Q: The target is the Stage 0 sporulation protein A homolog from Eubacteriales incertae sedis.

Target sequence: MNKFIRVVLADDHELIRQGLKRIIELDTDIRVVGEAVNGIEALALVKTLSPDLLIVDMNMPQMTGIQVLEELRKQDKASKVIILTIEDDREFIKKCMFLGADGYILKDSAGTEVVRAIEQVVQGDKYLDQALIGMLLRSESFKHFDKSPFDELTSRELDILYQISKGRTNKEIGEILFLAEKTVKNYLTTIFRKIDVKDRVNAVLFAIENQINNYYDEN

Starting binder: MTVQQRRNKYFLEFTIDYAREKLEMYARQYARAGGEERRRAARKYAKTSRDLASWQRQLAELLEEVAQ

The two are predicted to dock like this:
């Protein structure tokens, strides 16, 4: 018996929402089981339908995607949440990552990224659009330290964190570094502890803010 | 139509629809703004218009291929 990934999709623009639905459902095990045009409807549908995840546009009227996320987390729900975002909103992206959203996609790239993001988030991974990583990297200031926050990492751990900062999945990292996906996951647990972050997305932010590219190229 | 052709069609249709929505947004921003905000809206409008034309051509080419 086929098991479908059940998604609620919240966006106030009907053509965009229907376009995403068609992309999401084409030749996949994913089904859009509910559609919302604002955050209030999105919350009601999550309650009544108990979907595997919610995809929510950041810029809805009345209740924003971040407000939806806040409300879901108050209810102690483990609902998976993917945020669709417009460019240039670095502070909102950071806030959503702090609040524990499971995925972040630029709306411009949603047509190509959304299926992959759904599949990874349902499996328990976090998803950060590579276009968002590029945007965040371009805005970082250069810093110099007597002691680098990366000094506590082994060479292998640094290699893995570097690949994380490029937006690669555990499977991709394993292919690049010749490691099993499970082994990469185990390394990430150690890396997160050493750099004192809670999850993958915060590890990406840590690497960017501390300019891992400069450190990695010097070593 | 193959699955890959349907996937490409749905992608192009989505991207075209979103580009039209963005053009409406940038036009409103241009009408309301002055100074740098107005110039920024104009630049975004121009880029989005070029991208839209490119995607429309790609969709037309895809539909012509399917008709053969």
């Amino acid at each position: 018996m086929n098991k479908f990934i059940r998604v609620v999709l919240a966006d106030d623009h009907e053509l965009i929402r229907q376009g995403l639905k068609r992309i999401i459902e084409l030749d996949t095990d994913i089904r859009v089981v509910g559609e919302a045009v604002n955050g209030i409807e999105a919350l009601a549908l999550v309650k009544t339908l108990s979907p595997d995840l919610l995809i929510v546009d950041m810029n809805m009227p009345q209740m924003t995607g971040i407000q939806v996320l806040e409300e879901l987390r108050k209810q102690d729900k483990a609902s998976k949440v993917i945020i669709l975002t417009i460019e240039d909103d670095r502070e909102f992206i950071k806030k959503c990552m702090f609040l524990g959203a499971d995925g972040y996609i630029l709306k411009d790239s949603a047509g190509t990224e959304v299926v992959r993001a759904i599949e990874q988030v349902v499996q328990g991974d976090k998803y950060l659009d590579q276009a968002l990583i590029g945007m965040l990297l371009r805005s970082e200031s250069f810093k110099h330290f007597d002691k680098s926050p990366f000094d506590e990492l082994t060479s292998r751990e640094l290699d893995i964190l570097y690949q994380i900062s490029k937006g690669r999945t555990n499977k991709e990292i394993g292919e690049i570094l010749f490691l099993a996906e499970k082994t990469v996951k185990n390394y990430l647990t150690t890396i997160f502890r050493k750099i004192d972050v809670k999850d993958r997305v915060n590890a990406v932010l840590f690497a960017i803010e501390n300019q891992i590219n400069n450190y990695y190229d010097e070593n | 139509m193959t699955v890959q052709q349907r996937r490409n069609k749905y992608f192009l249709e989505f991207t075209i629809d979103y580009a039209r929505e963005k053009l409406e947004m940038y036009a409103r921003q241009y009408a309301r703004a002055g100074g740098e905000e107005r110039r920024r809206a104009a630049r975004k409008y121009a880029k989005t218009s070029r991208d839209l034309a490119s995607w429309q051509r790609q969709l037309a080419e895809l539909l012509e291929e399917v008709a053969q």

A: All structures and effects on binding here are computed predictions, with nothing measured in a laboratory.

Q: How does the binder fare with the swaps R6K and Y10E in its first helix?

A: This mutant ranks worse than the start, which remains the incumbent. Binder R6 rests against target L26, whereas K6 finds no lasting partner. E10 keeps the tyrosine's contacts with target R22 and L26, adds I23 and forms a salt bridge with R22. The binder also sits differently, so the new charge pair comes as part of a wider rearrangement.

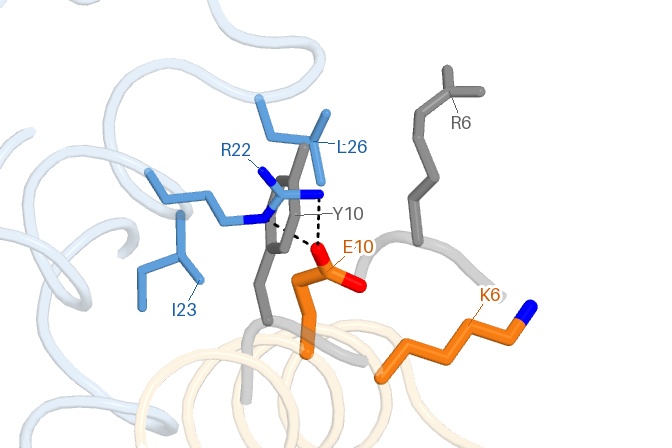
Binder swaps Y10E and R6K near target R22, I23 and L26, with old side chains gray, new ones orange and target residues blue. Throughout, dashed lines are the polar contacts of just the one model drawn; the text follows the consensus of the predictions, so the two can differ.

Q: What about F14Y with E21Y, further along that helix?

A: The pair is superior by the score, and both swaps enter the incumbent. Like the phenylalanine, Y14 lies against a largely nonpolar patch of target I16, G19, L20, I23, A110 and G111, but its hydroxyl adds a hydrogen bond to the backbone of target K107. Y21 gives up the glutamate's hydrogen bond to target H13, stays against that residue and reaches target I86. Either swap could supply the gain.

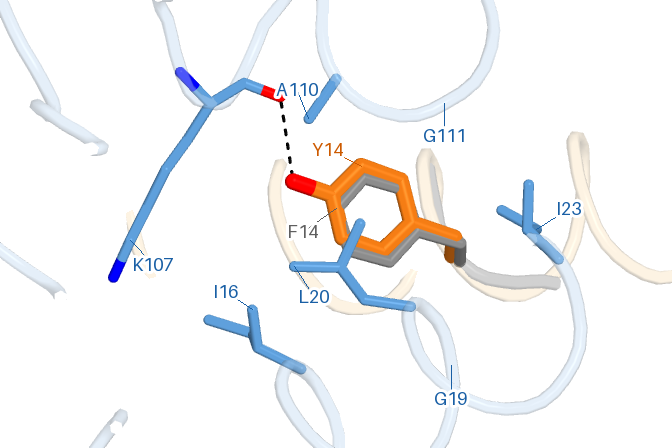
Binder F14Y among target I16, I23, K107 and G111.

Q: On that background, what do Y10E and Y18D do?

A: They rank far worse. In the incumbent, Y10 lies against target R22 and L26, and Y18 against target I16, K107 and D108. The mutant cannot be placed reliably, so its contacts are unknown. Losing both rings and bringing a negative charge toward target D108 are plausible costs.

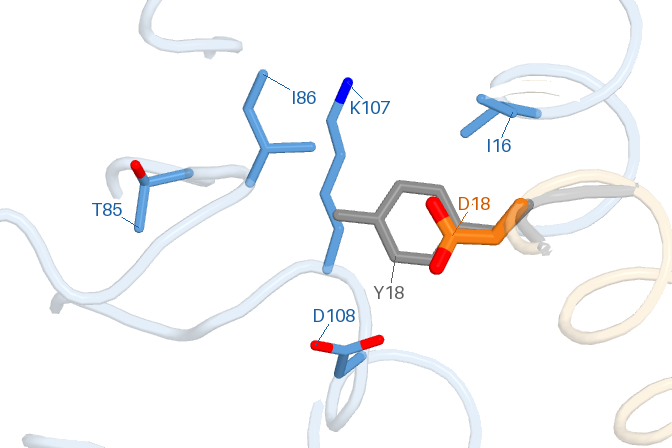
Binder Y18D, overlaid on the earlier pose, near target I16, K107 and D108.

Q: And Y14W together with Y21S?

A: That mutant is far inferior by the score, and its position on the target is uncertain. Tryptophan may be too bulky where Y14 bonds to the target K107 backbone, and it lacks the hydroxyl. Serine is probably too short to span target H13 and I86 as Y21 does.

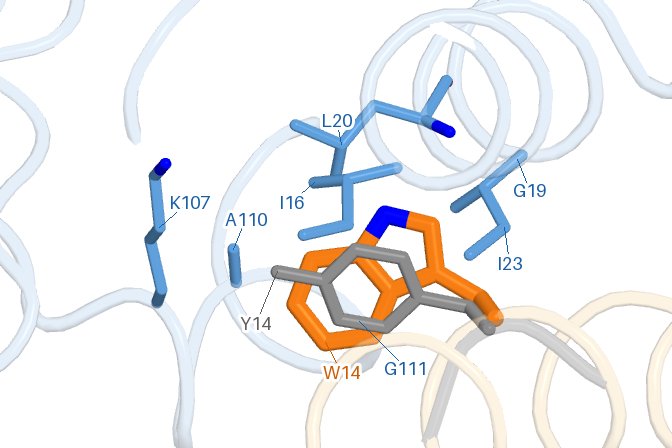
Binder Y14W, overlaid on the earlier pose, among target I16, I23 and K107.

Q: How does R7D with Y18W compare?

A: It ranks far below the incumbent, with no dependable arrangement of the complex. Aspartate shortens the side chain that meets target L26 and reverses its charge. Tryptophan may crowd the site Y18 occupies beside target I16, K107 and D108, but the effects cannot be separated.

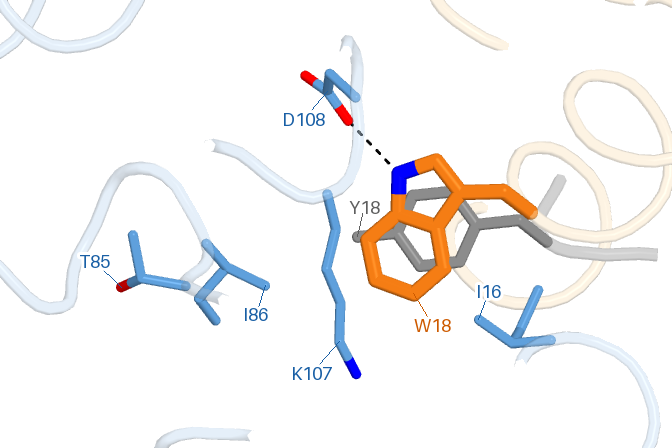
Binder Y18W beside target I16, I86, K107 and D108.

Q: Suppose V3T is combined with the reversal Y14F?

A: The result is inferior by the score. T3 touches target D27 just as valine does, and F14 keeps the ring's nonpolar contacts. What disappears is the hydrogen bond to the target K107 backbone. That suggests the hydroxyl matters, although a cost from V3T is not excluded.

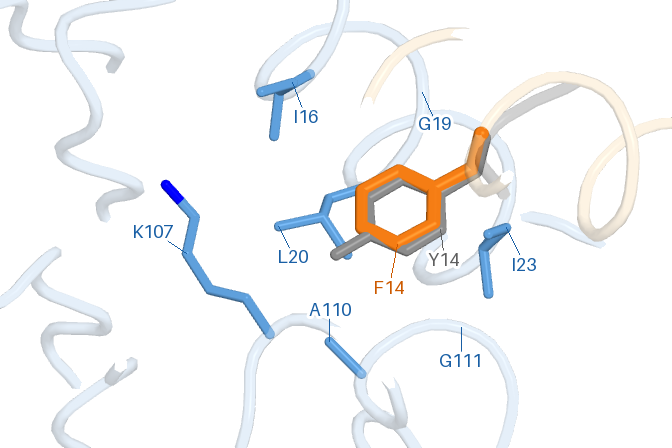
Binder Y14F among target I16, I23, K107 and G111.

Q: What happens with Y21H and K22D?

A: The mutant ranks much worse. The incumbent sets Y21 against target H13 and I86, while K22 forms a salt bridge with target D108. No trustworthy placement emerges after the swaps. Aspartate would presumably turn that attraction into repulsion, and histidine offers a smaller, more polar ring.

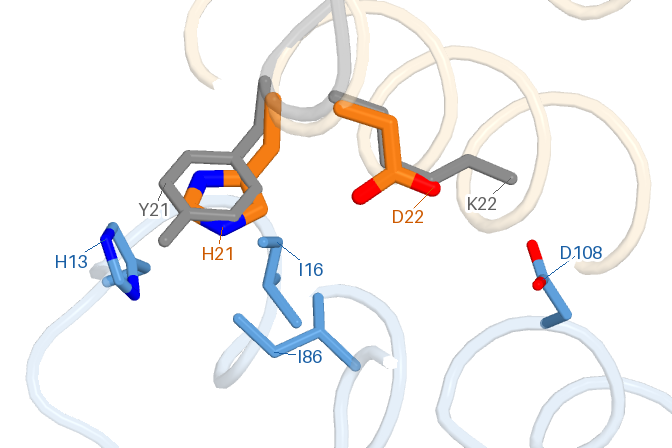
Binder Y21H and K22D, overlaid on the earlier pose, near target H13, I86 and D108.

Q: What of D17N with Y26R?

A: They are about level with the incumbent by the score, and neither is kept. Binder residue 17 rests on target L15 as either aspartate or asparagine, so its charge seems unimportant. Binder residue 26 only grazes target E87, even as an arginine that could in principle pair with it.

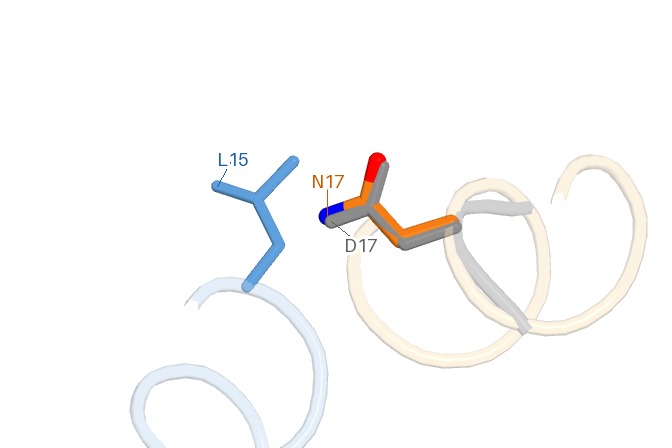
Binder D17N beside target L15.

Q: Where do R6I and Y14V land?

A: They rank far worse, and the prediction does not settle on how the mutant sits. Binder R6 normally leans on target L26. Valine at binder position 14 stays nonpolar, but probably cannot cover the patch from target I16 to G111, and it has no hydroxyl to offer the K107 backbone.

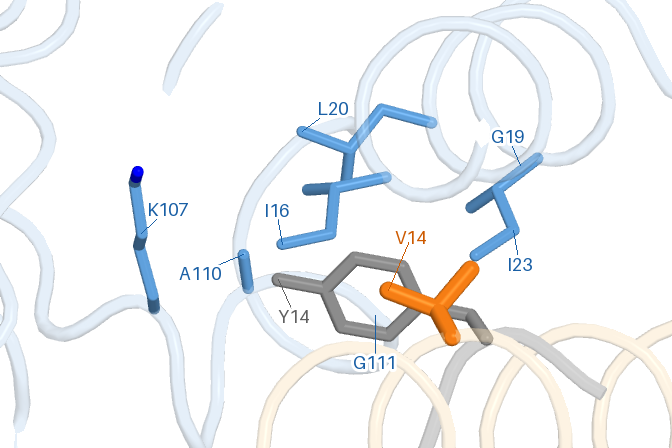
Binder Y14V among target I16, I23, K107 and G111.

Q: And Y14L, paired with K44H in the binder's second helix?

A: By the score, this is greatly inferior. L14 still meets target I16, G19, L20 and I23, but loses A110, G111 and the bond to K107. H44 drops the lysine's faint contact with target E87, while binder Y10 picks up target I23. The larger loss appears to be at position 14, where leucine covers only part of the patch.

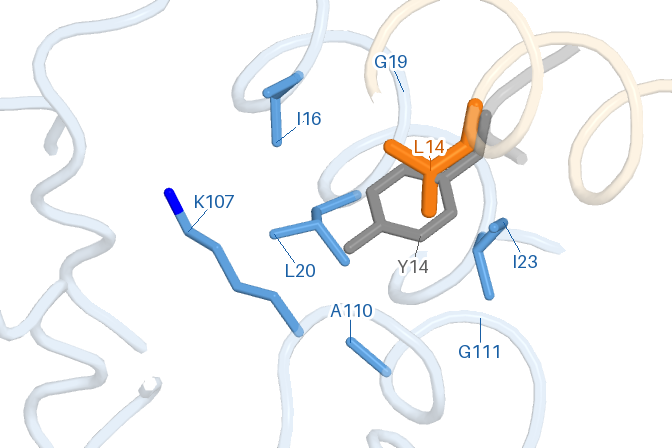
Binder Y14L with target I16, I23, A110 and G111.

Q: What comes of Y14T plus Y18M?

A: A far worse rank, with a placement too doubtful to read contacts from. Threonine has a hydroxyl, but likely holds it too near the binder helix to reach target K107 as Y14 does. Methionine replaces the ring lying against target I16, K107 and D108, and its own effect is unresolved.

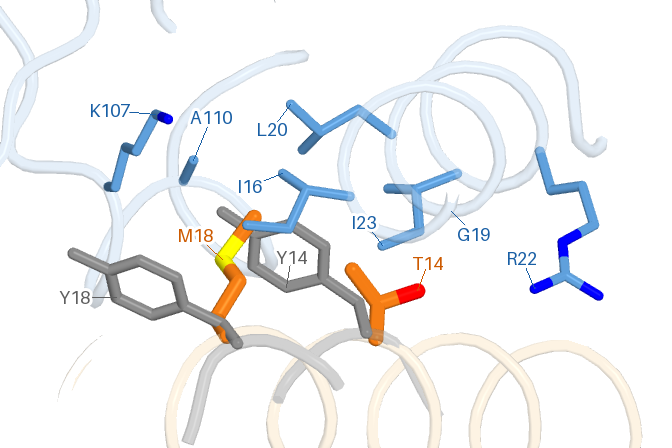
Binder Y14T and Y18M near target I16, I23 and K107.

Q: How about D17N with Y18L?

A: This mutant ranks better and becomes the incumbent, carrying both swaps. N17 stays on target L15. L18 keeps target K107 and D108 but trades I16 for I86, and binder Y21 gains a hydrogen bond to target H13. Since D17N makes little difference alongside Y26R, leucine is the likelier contributor, perhaps by letting Y21, a helical turn away, settle better.

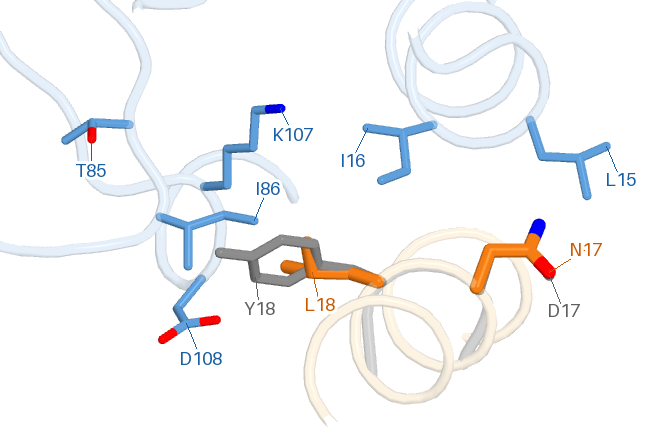
Binder Y18L and D17N near target L15, I86, K107 and D108.

Q: From there, what do R7V and L18F do?

A: They leave the design far inferior by the score. V7 retains target L26 but loses the salt bridge that R7 now makes with target D27. F18 adds target I16 to the leucine's contacts, yet binder Y21 loses its bond to target H13, and binder K44 its salt bridge with target E87. Extra nonpolar contact apparently does not make up for those polar links.

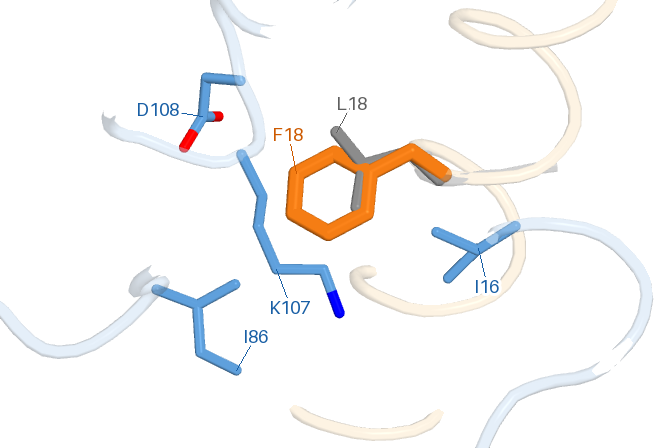
Binder L18F beside target I16, I86, K107 and D108.

Q: What is the effect of E13K with Y21P?

A: The mutant ranks far worse. K13 loses the glutamate's salt bridge with target R22, P21 holds none of the tyrosine's contacts with target H13, I16 and I86, and the binder shifts position. Lysine may be repelled by the arginine, while proline, lacking a backbone amide hydrogen, may distort the helix.

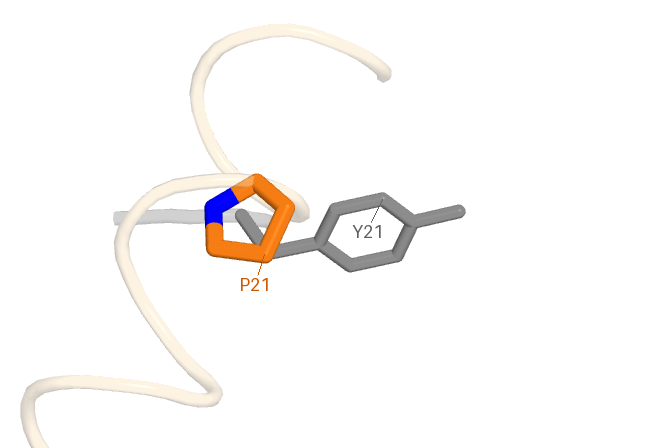
Binder Y21P, with the old binder overlaid on the new pose and no target residue near enough to draw.

Q: And R6V with L18E?

A: That combination is much inferior by the score. V6 preserves the contact with target L26. E18 still touches target K107, but leaves I86 and puts its negative charge near D108. Binder Y14 gains target A110, but R7 loses its bridge to target D27, and Y21 loses both target I86 and its bond to H13. Repulsion at position 18 plausibly unsettles the wider interface.

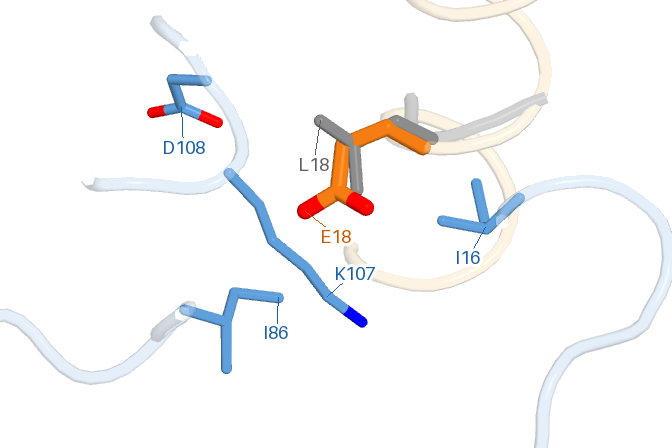
Binder L18E near target I16, I86, K107 and D108.

Q: How do L18I and Q29P fare?

A: They rank worse. I18 keeps target I86 and K107 but exchanges D108 for I16. Meanwhile binder Y14 loses target I16, and Y21 its bond to target H13. P29 gives up a glancing contact with target E87. Isoleucine's branching near the backbone may disturb its neighbours, or proline may strain the helix.

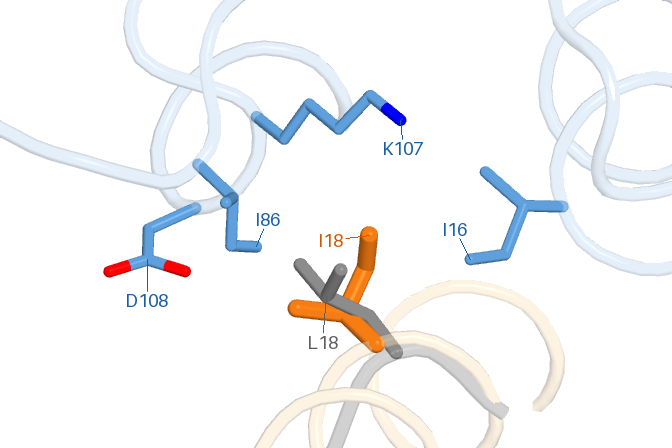
Binder L18I among target I16, I86, K107 and D108.

Q: What about E13D and M25L?

A: The rank is essentially unchanged, so the incumbent stays. The shorter D13 loses the salt bridge with target R22, and L25 only brushes target I86 and E87, where methionine rests against I86. The contacts do not explain why these losses cost so little.

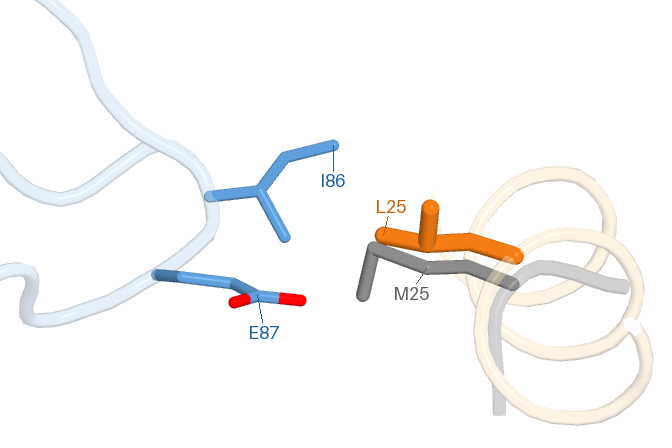
Binder M25L beside target I86 and E87.

Q: Which design is best overall?

A: The incumbent carrying F14Y, D17N, Y18L and E21Y. It ranks far better than the start, and its interface is predicted with confidence.

Final binder: MTVQQRRNKYFLEYTINLARYKLEMYARQYARAGGEERRRAARKYAKTSRDLASWQRQLAELLEEVAQ

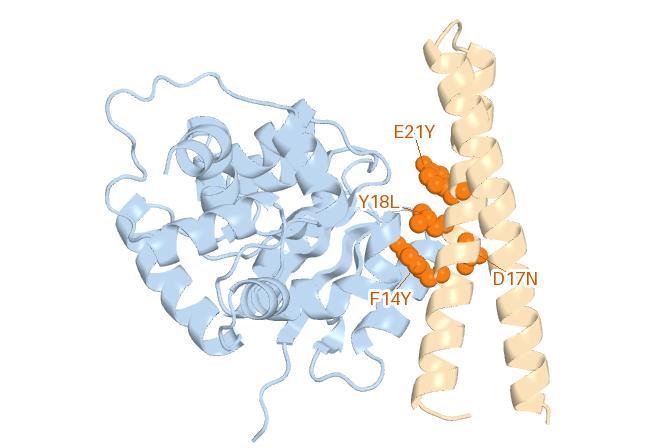
The whole final complex, with the target pale blue, the binder pale orange and side chains that differ from the start as orange spheres.

Q: So what does this target want from a binder?

A: The predictions favor an interface centred on binder positions 14, 18 and 21, though paired swaps make each preference an inference. At 14 they favor tyrosine, which covers the patch around target I16, L20 and I23 while bonding to the K107 backbone. At 18 they favor leucine, a moderately sized nonpolar side chain against target I86, K107 and D108. At 21, tyrosine lies on target I16 and I86 and bonds to H13.

Around that core, the favored design keeps Y10 against target R22 and L26, and F11 against target G111 and T112. Its positive R7, K22 and K44 pair with target D27, D108 and E87, respectively. Binder positions 13, 17 and 25 appear to tolerate conservative swaps.

For predicted binding, the things to avoid are smaller or bulkier residues at 14, loss of that hydroxyl, acids facing target D108 from 18 or 22, tryptophan or phenylalanine at 18, and proline within the first helix.